The starting design is a 92-residue helical minibinder, modelled with its second and third helices lying across the loops and strands of a Knr4/Smi1-like domain-containing protein from Acinetobacter.

Target sequence: MPYQNLNIMYDFGPIDVEVIENFEQDKKINFPLSYKNLMTCHNGVQFIENSFEYSDSNNEIGESSIGFCCFGKELGGDHIENCQDQDIYGQDRIVIFGLNGCGDYIGFDYRSDVNNPKVVLMYHDQYIKDQHGQPKLKLVEVSDSFDNFLSLLR

Starting binder sequence: MSFEEKLKKIEDFLAKADPKILKRVEKKYFRKMKELIKKYGGNENFQKAYRLFHLLQNRAYRKIRKNGVGEVSEEELEKLFEILMELLLEFL

This is the structural model for those sequences.
Amino acid sequence: MPYQNLNIMYDFGPIDVEVIENFEQDKKINFPLSYKNLMTCHNGVQFIENSFEYSDSNNEIGESSIGFCCFGKELGGDHIENCQDQDIYGQDRIVIFGLNGCGDYIGFDYRSDVNNPKVVLMYHDQYIKDQHGQPKLKLVEVSDSFDNFLSLLR
Amino acid sequence: MSFEEKLKKIEDFLAKADPKILKRVEKKYFRKMKELIKKYGGNENFQKAYRLFHLLQNRAYRKIRKNGVGEVSEEELEKLFEILMELLLEFL
């Protein structure tokens, strides 16, 4: 299991996989299997190992963290339905699954493939403009898959 | 004052921050927070406090990005973070 070496600080417990599947149908995407398995058992999980390094927008070593969004209306959780702030981040086909507590979004990037997303970080304080002059948050690739993303956590 | 009203006041205070200044302050405390999680992440009271702290920060950032100009100084934000760190430890 990709997350067996990670220590859970807390979660919101198990949920019916149908809750996750309904979200997938609404967004017209397929989550990575390991993400669904993790969330089904450990909804909205927070790991002790919650930080990761990545190659930032200047090709230097950046460091960030993740807390997973939760499905449903769990008290005290960042509800995944409320984290899809398209009007703020302006990126299409990104599905947010985590937040870092510093305003940045961590998401599945489905722009190339609805079945095999990359993991990206969108910076809350760095904007670019699209071809029509509309602002959107700058993003960087953190990992080429969710399983590889989990291997970065410390 | 109700629990929800207290949360909203803290959230509204953070939402008045300049996001670049708030990010700078939060980066100062990133390593300290990692140390606290490593040491106290198994403590049930720490887990509850951390969960609320993380939630408040994320909600505040969403409001900052929509509302714009911050009124809160870097010094006020640093003082808030010192208080929040002390509160995380108080229930251990």

On the binder's helix 2, Phe30 rests against target Ser51 and Glu63 to Ser65. Helix 3 runs from target Met9, past Asp78 and the loop around Gly101, to Asp85 and Ile88. All structures and binding effects here are computed predictions, not measurements. Each mutation alters the binder and is judged against the working design, the best one so far.

Is p.Lys66Val expected to increase affinity? No, little change is expected, and the mutation is dropped. Neither side chain keeps steady contact with the target from this helix 3 position. Binder His54 loses its hydrogen bond to target Asp78, at no apparent cost.

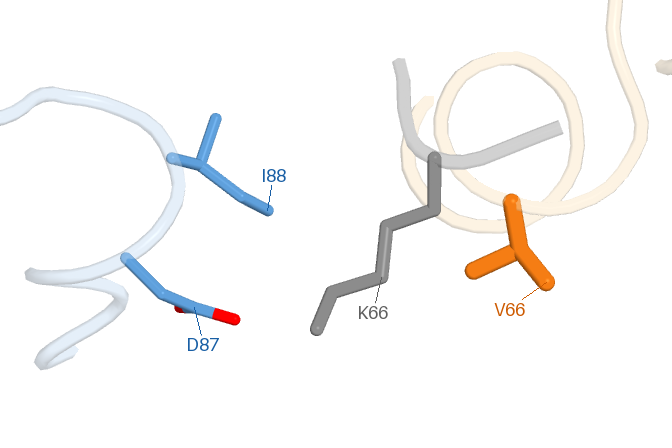
p.Lys66Val near target Asp87 and Ile88, with the old side chain gray, the new one orange and target residues blue. Throughout, dashed lines are the polar contacts of just the one model drawn; the text goes by what most predictions agree on, which may be fewer bonds.

Does p.Phe91Asp help or harm predicted binding? It helps, and joins the working design. Neither residue steadily touches the target from this loop near the binder's end, so contacts do not explain the gain.

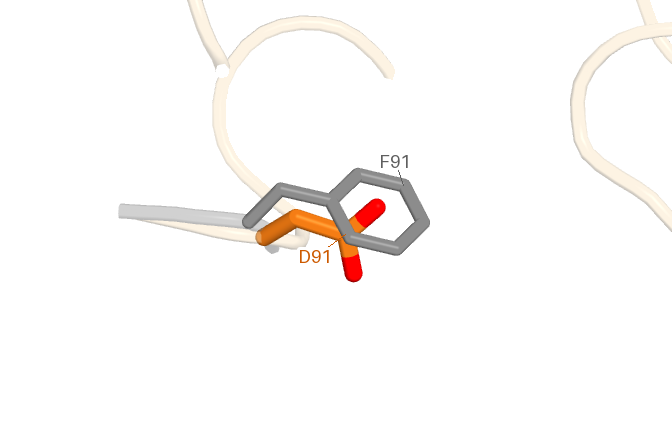
p.Phe91Asp, with no target residue close enough to draw.

Does p.Phe30Tyr strengthen modelled binding? No, binding gets weaker, so Phe30 stays. Tyrosine hydrogen-bonds to target Ser51 and the Ser64 backbone, but of phenylalanine's packing against Ser51, Glu63, Ser64 and Ser65, only that on Glu63 survives. The new bonds probably fail to repay the lost fit.

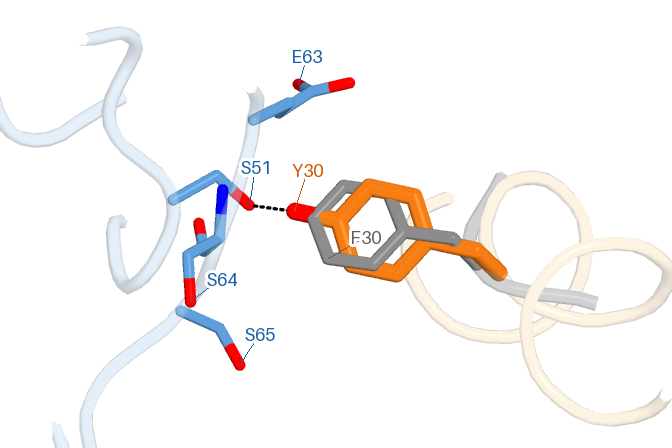
p.Phe30Tyr beside target Ser51, Glu63, Ser64 and Ser65.

Is predicted binding increased, decreased or unchanged by p.Phe30Leu/p.Phe46Met/p.Leu55Asp/p.Asn58Ser? Greatly decreased, and the design is discarded. No reliable bound arrangement emerges. The mutations replace two packing rings, put an acid near target Asp78 and shorten the asparagine that hydrogen-bonds to it. Any of these could contribute.

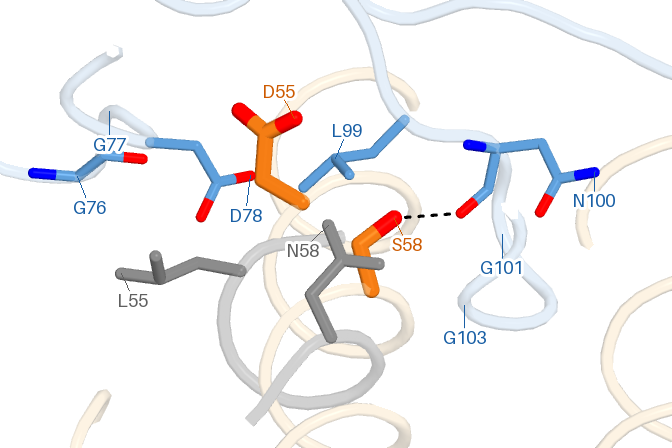
p.Asn58Ser and p.Leu55Asp near target Gly76, Asp78 and Leu99.

Is the p.Arg51Ala variant likely to gain or lose affinity? Likely neither, so Arg51 remains. On helix 3, arginine lies against target Tyr10 and Phe12, while alanine reaches only Tyr10. The long side chain seems dispensable, though new hydrogen bonds from binder Tyr50 and His54 may compensate.

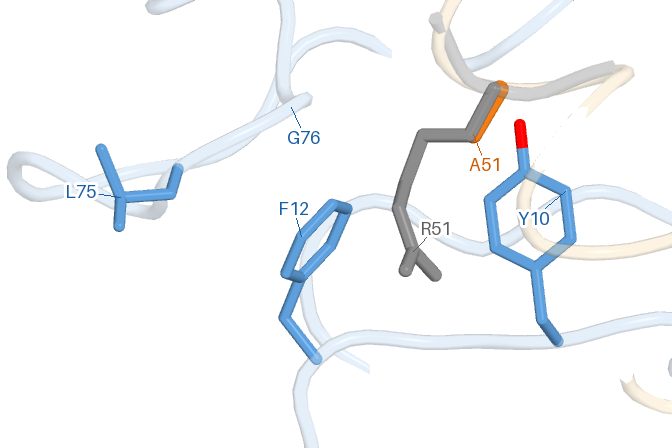
p.Arg51Ala beside target Tyr10 and Phe12.

Is p.Gln57Tyr expected to raise affinity? No, a large decrease is expected, and it is rejected. Glutamine on helix 3 hydrogen-bonds to the backbone of target Gly101. Tyrosine lies against Gly101 and Cys102 without that bond, and binder Tyr61 loses its own bond to the Cys102 backbone. The ring may be too bulky beside this loop.

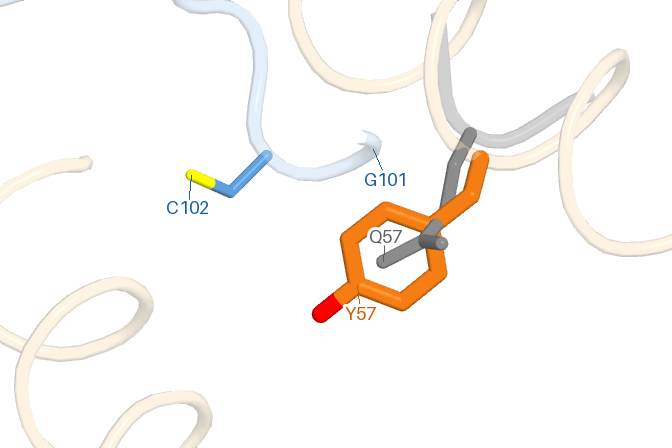
p.Gln57Tyr against target Gly101 and Cys102.

Does p.Lys20Thr/p.Glu26Gln/p.Phe46Met/p.His54Tyr help or harm modelled binding? It harms it greatly and is set aside. Where histidine bonded to target Asp78, Tyr54 makes extensive contacts with Ser65 to Gly67 and Leu99 to Gly101, and binder Gln26 adds a bond to the Gly101 backbone. But the binder shifts, Met46 loses touch with target Met9, and binder Phe30 leaves target Ser51 and Glu63. Local gains may come at the expense of the overall fit.

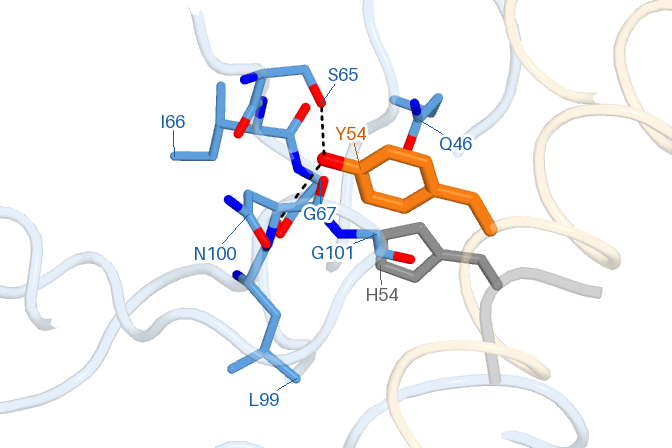
p.His54Tyr among target Ser65 to Gly67 and Leu99 to Gly101.

Does p.Pro19Asn/p.Tyr50Leu/p.His54Phe/p.Gln57Thr strengthen predicted binding? No, it gets far weaker, and none is kept. Asn19 reaches target Asp125 and Thr57 preserves the bond to Gly101, but Leu50 gives up target Gln46, and Phe54 cannot hydrogen-bond to Asp78. Binder Phe30 and Phe46 also lose packing, so the damage cannot be assigned to one mutation.

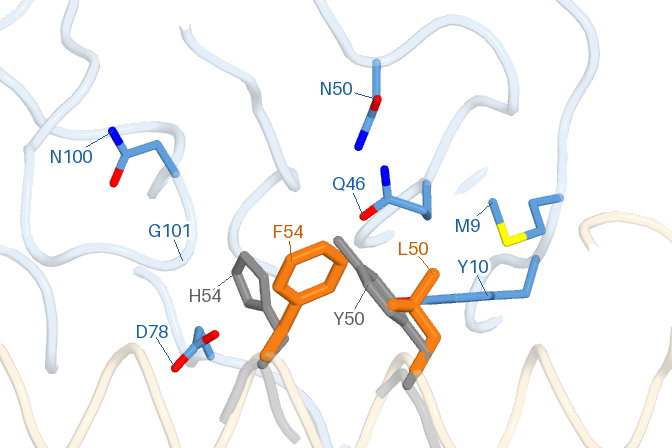
p.His54Phe and p.Tyr50Leu near target Met9, Gln46, Asp78 and Gly101.

How does p.Arg31Gln affect computed binding? It leaves it about unchanged, and Arg31 stays. On helix 2, a salt bridge to target Glu63 becomes a hydrogen bond, suggesting that a neutral polar partner suffices.

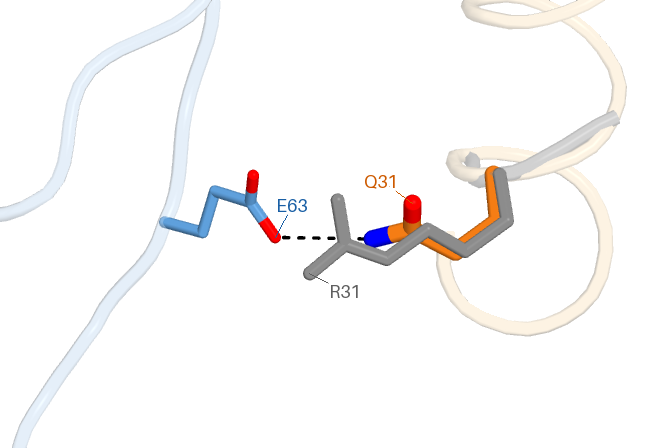
p.Arg31Gln beside target Glu63.

Is p.Arg31Met/p.Lys38Arg/p.His54Arg/p.Tyr61Phe likely to gain or lose affinity? Likely to lose it, so the working design stands. Met31 only grazes target Glu63, and Arg38 makes no steady contact. Arg54 trades the bond to target Asp78 for bonds to Ser65 and the Leu99 and Asn100 backbone, while Phe61 keeps its packing but loses a bond to Cys102. The lost polar pairings may outweigh the new ones.

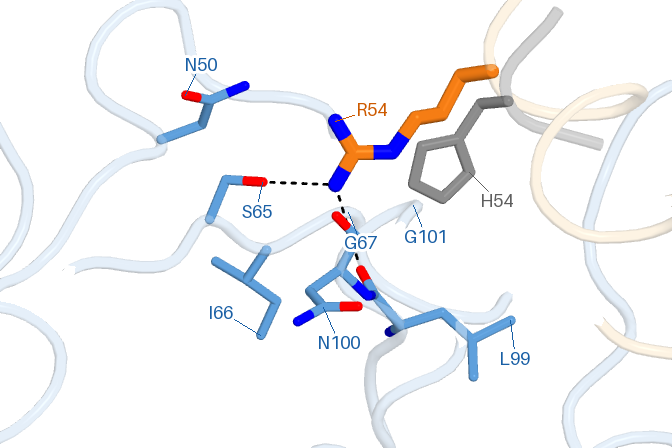
p.His54Arg near target Ser65, Leu99, Asn100 and Gly101.

Is p.Phe46Leu expected to improve affinity? No, a large drop is expected, and Phe46 is retained. This helix 3 ring rests on target Met9, and with leucine the complex cannot be placed with confidence. Aromatic rings pair well with methionine sulfur, and this one may also brace the binder's fold.

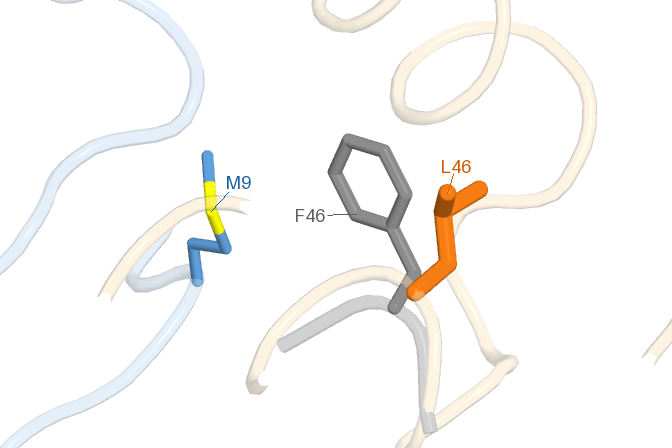
p.Phe46Leu beside target Met9.

Does p.Arg62Leu help or harm predicted binding? It harms it and is dropped. Arginine on helix 3 forms a salt bridge with target Asp85 and a hydrogen bond to the Asn82 backbone. Leucine can make neither and merely brushes Asp85 and Tyr105, which probably explains the loss.

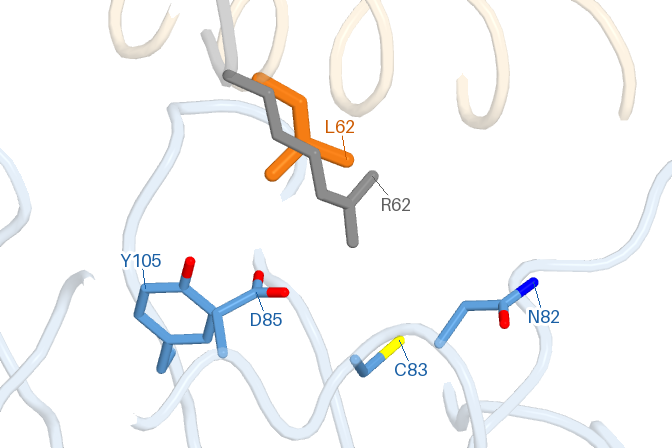
p.Arg62Leu near target Asn82, Asp85 and Tyr105.

Does p.Leu55His strengthen modelled binding? Yes, and it enters the working design. Histidine keeps leucine's packing on target Gly76 and adds a hydrogen bond to Asp78, while binder His54 moves from target Leu99 and Gly101 to Asn100. A hydrogen-bond donor plausibly suits this acidic loop better than a hydrocarbon does.

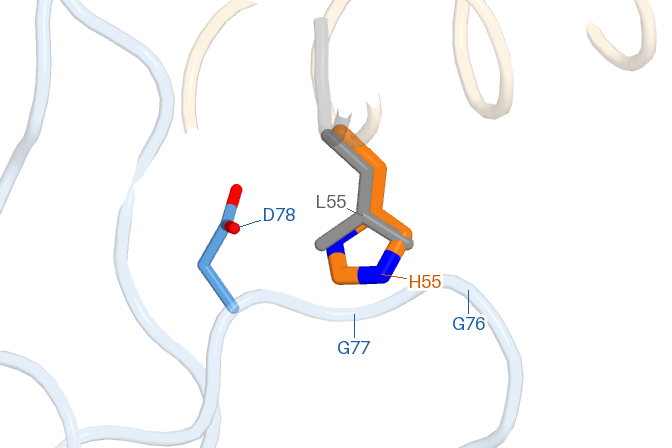
p.Leu55His beside target Gly76, Gly77 and Asp78.

Does predicted binding rise, fall or hold with p.Phe13Lys/p.Pro19Ile/p.Lys23Tyr/p.Phe53Met? It rises, and all four are carried forward. On helix 2, Ile19 settles against target His124, which proline hardly reached, and Tyr23 covers Cys102 and His124. Binder Lys20 takes over the salt bridge to target Asp125 from Lys23. Positions 13 and 53 have no steady target contact before or after. Better packing around His124 may be responsible, but no mutation is tested alone.

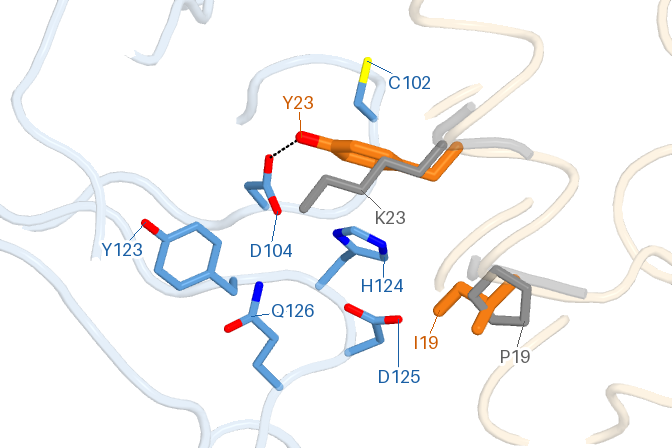
p.Lys23Tyr and p.Pro19Ile near target Cys102, His124 and Asp125.

Is p.Phe30Tyr/p.Tyr50Leu/p.Leu52Phe/p.Arg65Leu likely to gain or lose affinity? Likely to lose a great deal, and it is discarded. The model finds no dependable placement. Tyr30 is already unfavorable alone, and Phe52 adds bulk near target Gly76. The leucines cannot supply the side-chain hydrogen bonds that Tyr50 makes to target Gln46, or Arg65 to the Gly103 and His124 backbone.

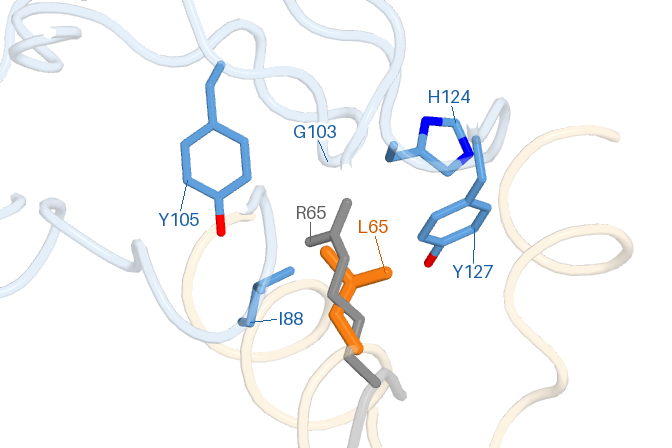
p.Arg65Leu near target Ile88, Gly103 and His124.

Is p.Ser2Thr expected to increase affinity? No real change is expected, so Ser2 stays. Both residues sit in the binder's opening loop without steady target contact.

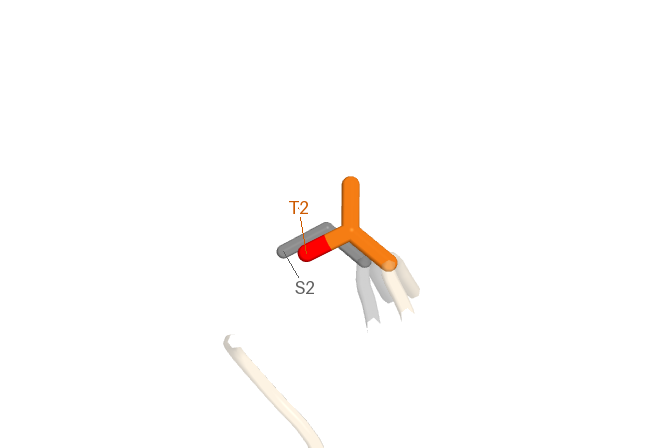
p.Ser2Thr, with no target residue near enough to show.

Does p.Ile19Val/p.Tyr23Phe/p.Phe30Met/p.Arg65Met help or harm computed binding? It harms it and is not adopted. Val19 and Phe23 keep their predecessors' contacts, but Met30 leaves target Ser51, Glu63 and Ser64 for Cys102. Met65 packs against target Ile88, His124 and Leu137 without arginine's backbone bonds, and binder Lys20 loses its salt bridge to target Asp125. These losses probably outweigh the added packing.

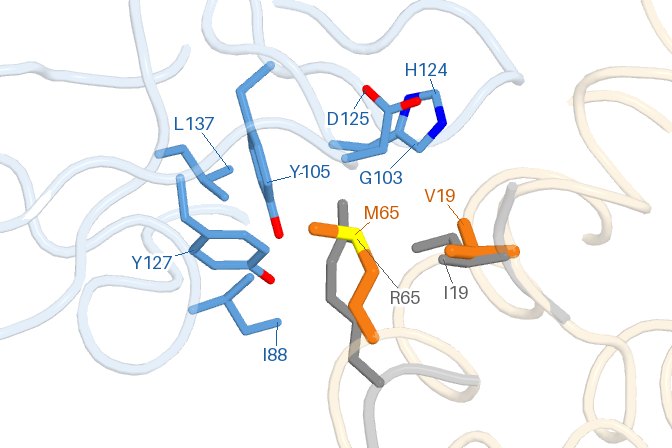
p.Arg65Met and p.Ile19Val near target Ile88, His124 and Leu137.

The best design overall carries p.Phe13Lys/p.Pro19Ile/p.Lys23Tyr/p.Phe53Met/p.Leu55His/p.Phe91Asp. It is predicted to bind far better than the start, with a confidently modelled interface.

Final binder sequence: MSFEEKLKKIEDKLAKADIKILYRVEKKYFRKMKELIKKYGGNENFQKAYRLMHHLQNRAYRKIRKNGVGEVSEEELEKLFEILMELLLEDL

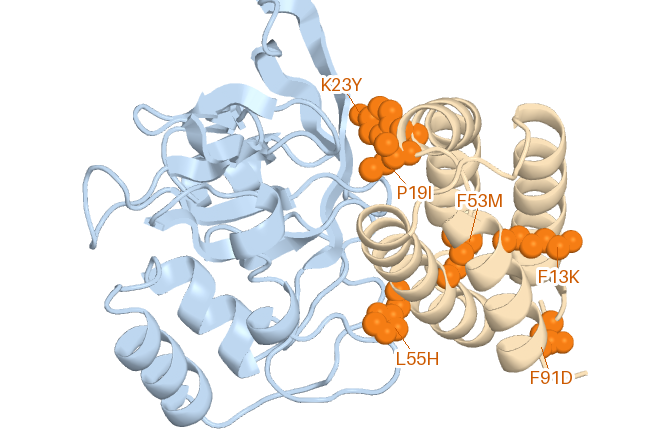
The final complex, with the target pale blue, the binder pale orange and side chains that differ from the start as orange spheres.

The predictions favor phenylalanine at binder position 30, against target Ser51, Glu63 and Ser64, and at 46, against Met9. They favor polar partners for the target's acids: His55 for Asp78, which Asn58 also bonds, Arg62 for Asp85, and arginine or glutamine at 31 for Glu63. Glutamine suits position 57 beside target Gly101. On evidence from combined mutations only, they also favor Ile19 and Tyr23 around target His124, and keeping Tyr50, His54 and Arg65. Away from the interface, aspartate is preferred to phenylalanine at 91.

The predictions argue against tyrosine at 30 or 57 and leucine at 46 or 62, and every design with a larger residue at 54 fares worse. Extra contacts appear to be a poor bargain when they displace the packing and charge pairs that already seat the two helices.